Q: The target is the chemotaxis protein CheW from Desulfatirhabdium butyrativorans: MDVLTFQVGGEWYGLDAGIVHRVVEEYAVYPVPMMPMFYKGLLFYRGDLYDVIDLGVLLGSKPATGSRLMLFRWRHHAMAFLADVIGSIRLLEDRSKDRIVLETGEIVRILPMERWIERILNNGHGSGEIQADLPAGIG

The starting antibody Fv, numbered sequentially along each chain, is: VH: QVQLVQSGGGLVKPGGSLRLSCAASGFTFSSDTMSWIRQAPGKGLEWVSDIGTDSDETEYADFVKGRLTISRDNVKNSMYLHMNSLRVEDTAVYYCARWHFSRLVWGQGTLVTVSA VL: EIVMTQSPGTLSLSPGETATLSCRASQMIRLRKLAWYQQRRGQAPRLLIYGAFIRATDTPDRFRGSGSGTDFILTISRLEPEDFAVYYCQYDGPYTLTFGQGTKLEIK

Computed backbone of the complex, before any changes:
């Protein structure tokens, strides 16, 4: 699996590079009221509507301070993850592993995308539900 | 010009089998999630199944119970619904549908009638 | 699993009037993952509104979507003869799609 590495809230994460179809740095986000704190708004990009998510907030870390968006589609759902730094693509040979160690010694935590996408799409009110479902050691 | 052309419907007895086909053109078929949705006569719309860009990425409604199987052939730009152990309550118009990003685009529908 | 309940089941109105169709979700829909479809007699469904309020390309501006959370509304102003059809709301879940049972808009 090719893993796209990125940093948000001072922590390194990775996701399947195969689902990311674009990274954009210049865009306009349409704010939507009464949404969870991790939700930044809507992006119209090339004929579709993307939900813009601050992964720092979603993962219980620091809010994103950068302006880079990783645009992806999971099934038919279009989303964009806001990140501070976009890293390199890394090969993960053992798909059972949940992390990669960088040359700097820093740890990249591989996001379990199905679990996080379900939280994003289904979590209506529960900031506590997000906390209850966070894996130990992501902090 | 996006087209979804459906075929393979008809009359079948309970316990029988059918294969519905959906031939796609005018878009990059291999890049889109596809759905089957059905509508019994005089009734509402009911989701049946989805298939992702990877043929192993499938979801089914609970009522399917392994009797209906979705598949796709990205070389032939076609999606299929393999129907087995058919029951009278499976009588419906079956729609194939394409996800154009977050928007469903529907085929014309194919009637399946299951009666003794 | 989210259940989508539409009301009324049937709405009888005359051309020129305004129709208000309701769709209620059994659980909160936080990201506005809701769509509205029109189905005329003998035709496949047609997308009208997605993202709860965004009109599809060919949807006339007399169709307006609104609502959030559990309560969503489709408003059709200045009803035209072709608007007398069945309308479905649809929740777009992570793994499943859920349709409401439909509202039939019929000519009085």
């Amino acid at each position: 699996m090719d893993v796209l590495t990125f940093q948000v809230g001072g922590e390194w994460y990775g996701l399947d590079a195969g689902i990311v179809h674009r990274v954009v740095e210049e865009y306009a986000v349409y704010p939507v009221p009464m949404m969870p704190m991790f939700y930044k708004g809507l992006l119209f990009y090339r004929g579709d509507l993307y939900d813009v998510i601050d992964l720092g907030v979603l993962l219980g870390s620091k809010p994103a301070t950068g302006s880079r968006l990783m645009l992806f589609r999971w099934r038919h759902h279009a989303m964009a993850f806001l990140a501070d730094v976009i890293g390199s693509i890394r090969l993960l040979e053992d798909r059972s592993k949940d992390r990669i160690v960088l040359e700097t010694g820093e740890i990249v935590r591989i996001l379990p995308m199905e679990r996080w996408i379900e939280r994003i799409l289904n979590n209506g009110h529960g900031s506590g539900e997000i906390q209850a479902d966070l894996p130990a050691g992501i902090g | 010009q996006v087209q979804l052309v459906q075929s393979g419907g008809g009359l079948v007895k309970p316990g029988g089998s059918l294969r519905l086909s959906c031939a796609a053109s005018g878009f990059t078929f291999s890049s889109d999630t596809m759905s089957w949705i059905r509508q019994a006569p005089g009734k509402g719309l009911e989701w049946v199944s989805d298939i992702g860009t990877d043929s192993d990425e499938t979801e089914y409604a609970d009522f399917v119970k392994g009797r209906l199987t979705i598949s796709r052939d990205n070389v032939k730009n076609s999606m299929y619904l393999h129907m087995n152990s058919l029951r009278v309550e499976d009588t419906a118009v079956y729609y194939c549908a394409r996800w154009h990003f977050s928007r469903l685009v529907w085929g014309q529908g194919t009637l399946v009638t299951v009666s003794a | 699993e989210i259940v989508m309940t539409q009301s009324p089941g049937t709405l009888s109105l005359s051309p020129g009037e305004t129709a208000t169709l309701s769709c209620r979700a059994s659980q909160m829909i936080r990201l506005r993952k809701l769509a509205w479809y029109q189905q005329r007699r003998g035709q496949a469904p047609r997308l009208l509104i997605y993202g709860a309020f965004i009109r599809a390309t060919d949807t006339p501006d007399r169709f307006r979507g609104s609502g959030s959370g559990t309560d969503f509304i489709l408003t059709i102003s200045r009803l035209e003869p072709e608007d007398f059809a069945v309308y479905y709301c649809q929740y777009d879940g992570p793994y499943t799609l859920t349709f409401g049972q439909g509202t039939k808009l019929e000519i009085k």

A: Every structure and binding outcome here is computed, not measured.

Q: The first step is VL P94G, in CDR-L3, where the proline rests against target W74, E118, L121 and N122. Is it tolerated without loss of affinity?

A: No, predicted affinity drops, and no reliable pose emerges. Glycine probably gives up both the ring's packing and its stiffening of the loop.

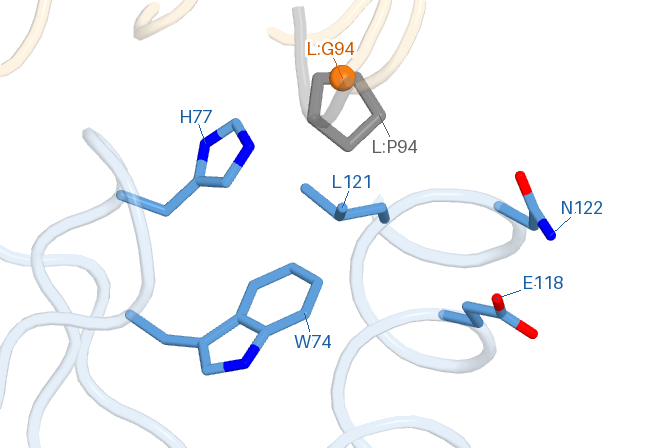
VL P94G near target W74, E118 and L121, with the old side chain gray, the new one orange and target residues blue. Dashes in these pictures mark polar contacts in a single prediction; the description keeps to bonds found in a majority of the models.

Q: VL K33, in CDR-L1, forms a salt bridge with target D51 and touches L121. Is K33Y a stronger or weaker binder than the working design?

A: Much weaker, the model predicts, with no dependable placement. Tyrosine is bulky and uncharged, so losing the charge pair is a likely cause.

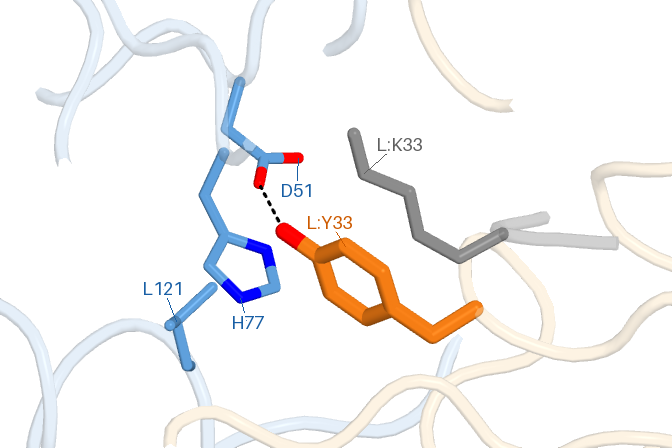
VL K33Y with target D51, H77 and L121.

Q: In CDR-L3, VL D92 lies against target H76 and hydrogen-bonds to it. Would D92Q mature affinity?

A: No, computed affinity erodes sharply, and the pose becomes uncertain. Glutamine can hydrogen-bond too, but is longer and neutral, which may suit the histidine poorly.

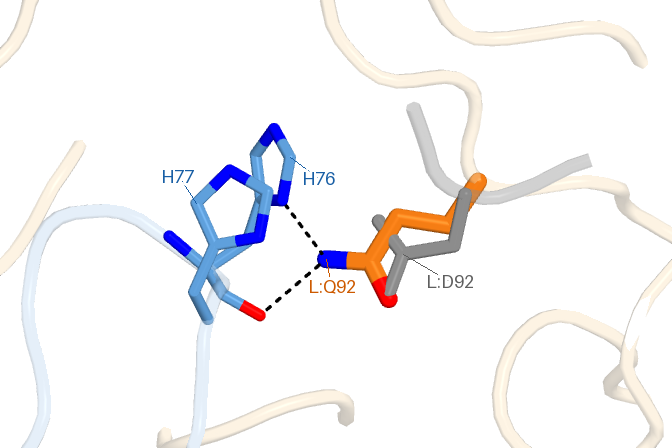
VL D92Q with target H76 and H77.

Q: Nearby, VL Y95 packs against target W74, R75 and E118. Could Y95P boost binding?

A: No, it is expected to reduce binding. The antibody shifts, proline finds no lasting contact, and VL G93 loses its backbone hydrogen bond to target H77. Removing the aromatic ring and constraining the backbone may both contribute.

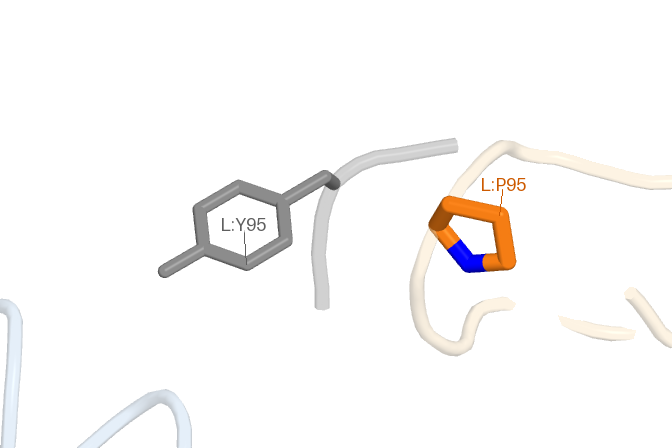
VL Y95P, with the old binder overlaid on the new pose.

Q: VH W99, in CDR-H3, leans on target H76. Does affinity survive W99R?

A: No, the predicted loss is large, and the complex cannot be placed with confidence. A flexible cation is probably a poor substitute for a broad ring against histidine.

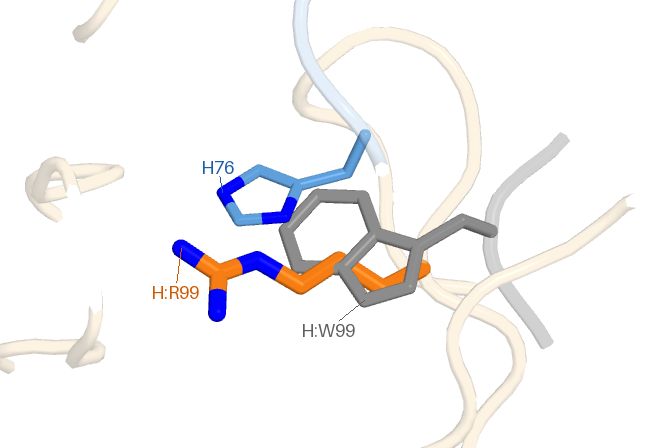
VH W99R with target H76.

Q: In the same loop, VH F101 contacts target D48 and R73. Is F101W stronger or weaker?

A: Neither, it is modelled about on par. Tryptophan keeps both contacts, reaches target Y50 and A78, and hydrogen-bonds to D48. The site seems to accept either ring without rewarding the extra contacts, and phenylalanine stays.

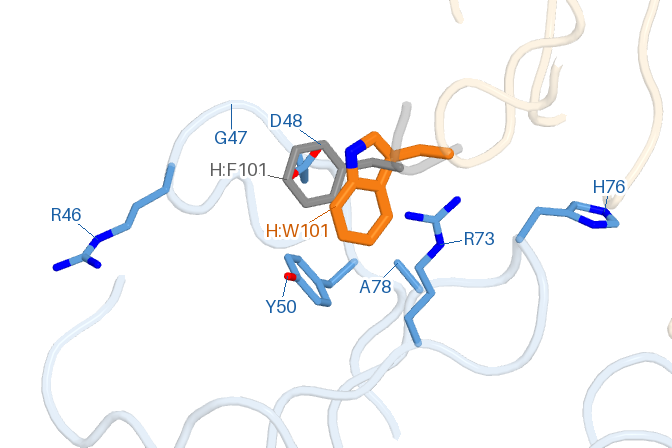
VH F101W with target D48, Y50, R73 and A78.

Q: VH T33, in CDR-H1, only grazes target R75 and H76. Would T33W count as affinity-maturing?

A: Yes, predicted affinity improves, and the change enters the working design. Tryptophan packs against R75, although VL R32 loses touch with target V32. The indole plausibly gives arginine a broad, electron-rich face that threonine cannot offer.

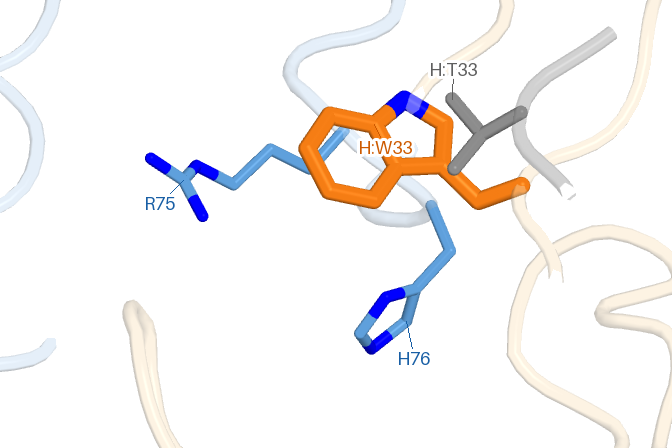
VH T33W with target R75 and H76.

Q: VL Y95 now touches target E114 as well as W74, R75 and E118. Could Y95Q strengthen binding?

A: No, modelled binding falls steeply, leaving no trustworthy pose. Glutamine is polar like the tyrosine hydroxyl but has no ring, which suggests that the aromatic surface matters.

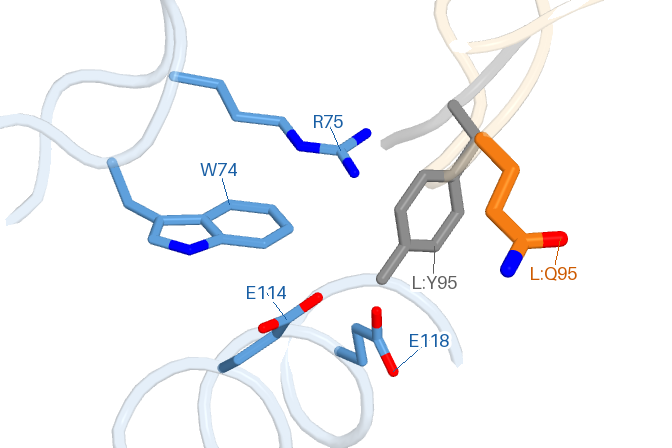
VL Y95Q with target W74, R75, E114 and E118.

Q: VH S102, in CDR-H3, just brushes target H76. Is S102E tolerated?

A: No, much of the predicted affinity is lost. Glutamate only skims target L49 and H76, the pose moves, and VL L31 leaves target Y39, I120 and L121. A longer, charged side chain with no clear partner may dislodge that hydrophobic packing.

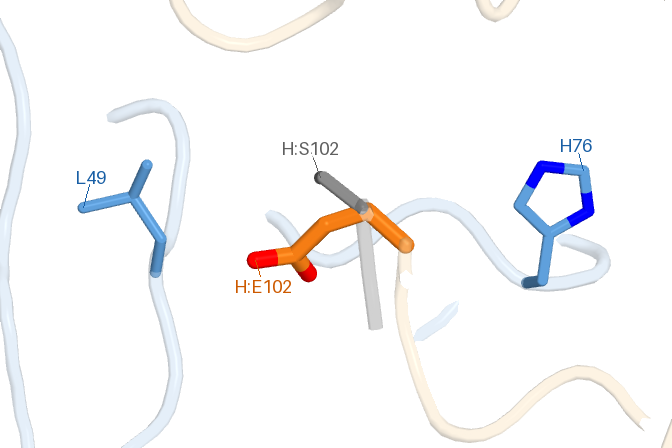
VH S102E with target L49 and H76.

Q: VH W33 sits against target R75. Does W33I make a stronger or weaker binder?

A: A far weaker one, by prediction. Isoleucine touches R75 and H76, and VH D50 gains a salt bridge to R75, but the bridges from VH E59 to R75 and VH D32 to target R73 disappear. Hydrophobicity alone seems insufficient, as the flat ring outperforms both branched residues.

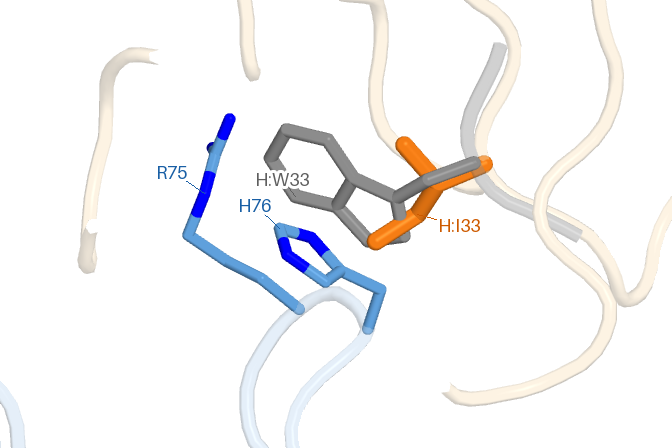
VH W33I with target R75 and H76.

Q: Back at VL D92, with its hydrogen bond to target H76, would D92S mature affinity?

A: No, computed affinity declines. The pose shifts, and serine makes only glancing contact with target H76 and H77. With glutamine also faring poorly, the site appears to want aspartate's charge, its reach, or both.

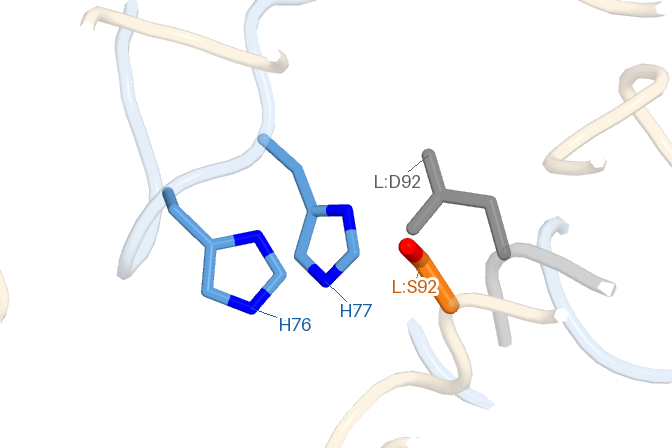
VL D92S with target H76 and H77.

Q: VL F53, in CDR-L2, rests on target V32. Could F53M boost binding?

A: Yes, it is predicted to, and it joins VH T33W in the working design. Methionine meets target Y30 in a shifted pose, where VL M28 gains target M35 and P36, and VH W33 adds H76. VH D32 loses its bridge to target R73, and VL L31 leaves Y39 and L121. A flexible side chain may allow a better overall fit, though the gain cannot be pinned on one contact.

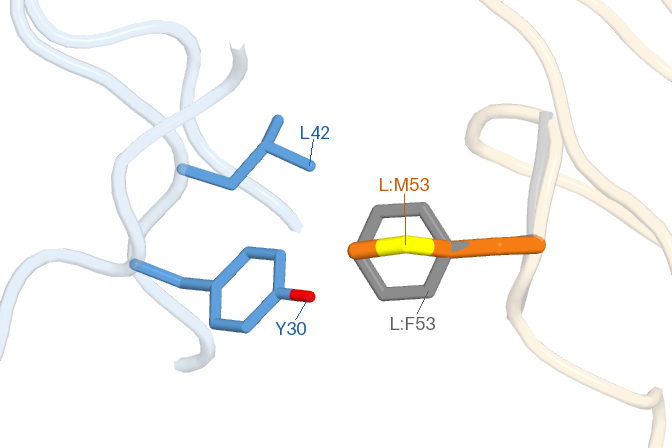
VL F53M with target Y30 and L42, the old binder overlaid on the new pose.

Q: VL R30, in CDR-L1, now lies along target F38, I120 and L121. Is affinity preserved with R30F?

A: No, it drops heavily in the model. Phenylalanine touches target M35, Y39, D51, L121 and G124 as the pose moves, and VL M28 loses M35 and P36. A ring might seem suited to such hydrophobic neighbors, but arginine's long, flexible chain perhaps fits without displacing the loop.

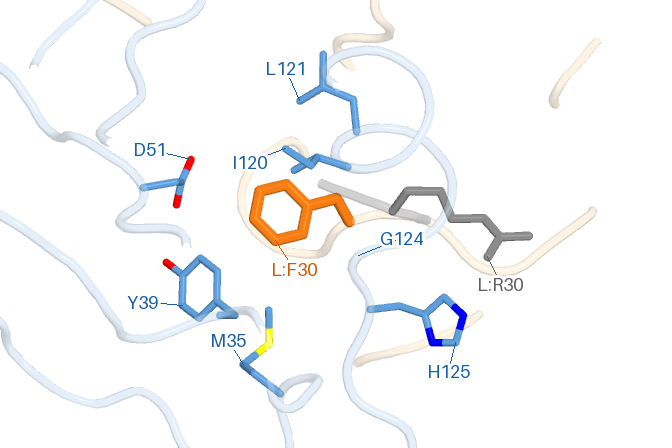
VL R30F with target M35, Y39, D51 and L121, the old binder overlaid on the new pose.

Q: In the current pose, VH S102 hydrogen-bonds to target D48 through both backbone and side chain. Is S102E stronger or weaker in this setting?

A: Weaker, according to the prediction. The antibody shifts, and glutamate contacts target H76 and H77 and bonds to the A78 backbone, but it gives up D48 and approaches the like-charged D51. Both attempts suggest that a long acid is unwelcome here.

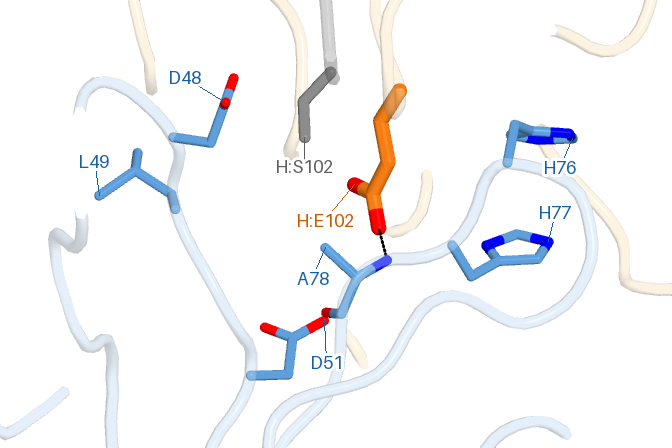
VH S102E with target D48, D51, H76, H77 and A78.

Q: Next door, VH R103 hydrogen-bonds to the backbone of target G47. Would R103L be a maturing change?

A: No, expected affinity erodes badly. Leucine holds no stable contact, while the VH S102 bond to target D48 and the VL M53 contact with target Y30 also go. Leucine's side chain cannot hydrogen-bond, so an anchor for the loop is probably lost.

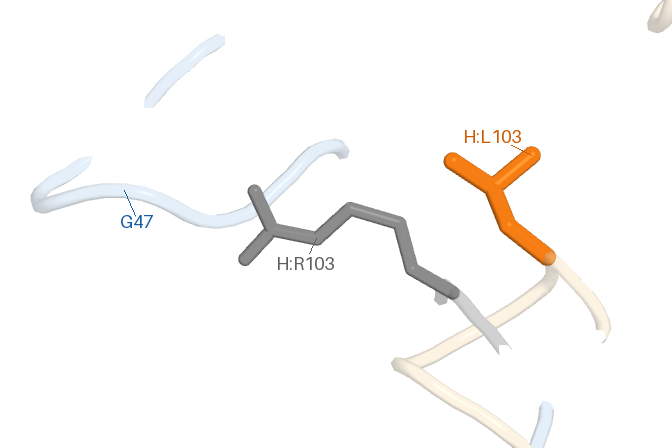
VH R103L with target G47.

Q: VL Y95 at this point packs only against target W74. Could Y95K enhance binding?

A: No, modelled binding is greatly reduced. Lysine forms salt bridges with target E114 and E118, but sits near the positive R75, and the shifted pose breaks the VH S102 and R103 hydrogen bonds to target D48 and G47. As with proline and glutamine, the missing ring is a plausible cause.

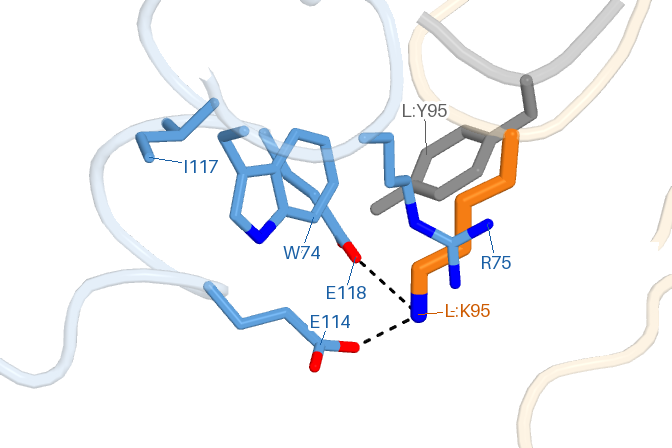
VL Y95K with target W74, R75, E114 and E118.

Q: Which design comes out best overall?

A: The one carrying VH T33W and VL F53M. It is predicted to bind far better than the start, with moderate confidence in its interface: VH: QVQLVQSGGGLVKPGGSLRLSCAASGFTFSSDWMSWIRQAPGKGLEWVSDIGTDSDETEYADFVKGRLTISRDNVKNSMYLHMNSLRVEDTAVYYCARWHFSRLVWGQGTLVTVSA VL: EIVMTQSPGTLSLSPGETATLSCRASQMIRLRKLAWYQQRRGQAPRLLIYGAMIRATDTPDRFRGSGSGTDFILTISRLEPEDFAVYYCQYDGPYTLTFGQGTKLEIK

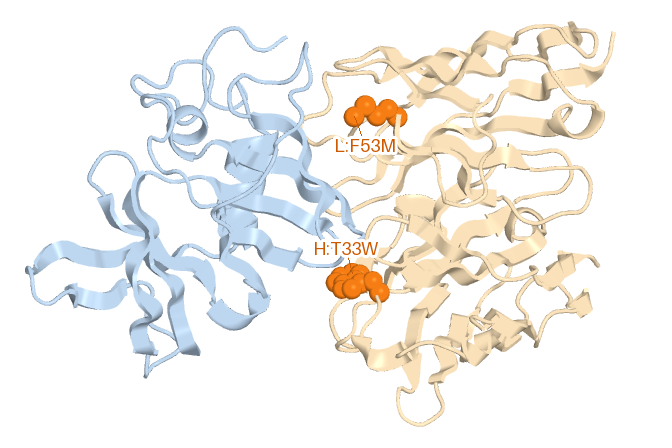
The whole final complex, with the target pale blue, the binder pale orange and the changed side chains as orange spheres.

Q: What does this target want from a binder?

A: Around target W74 to H77, the predictions favor rings: tryptophan at VH 33 and 99, proline at VL 94 and tyrosine at VL 95. They also favor aspartate at VL 92 to hydrogen-bond with H76. VH E59 pairs with R75, though it is never varied.

Around target G47, D48 and D51, they favor hydrogen-bond donors and positive charge, namely VH R103, a small VH S102 and VL K33, with phenylalanine or tryptophan at VH 101. Against target Y30 and the patch of F38, I120 and L121, they prefer flexible chains to phenylalanine: methionine at VL 53 and arginine at VL 30.

They argue against removing the key rings, putting glutamate at VH 102, or neutralizing VL K33, VL D92 or VH R103. New contacts, even salt bridges, are no promise of better predicted binding when established ones are lost elsewhere.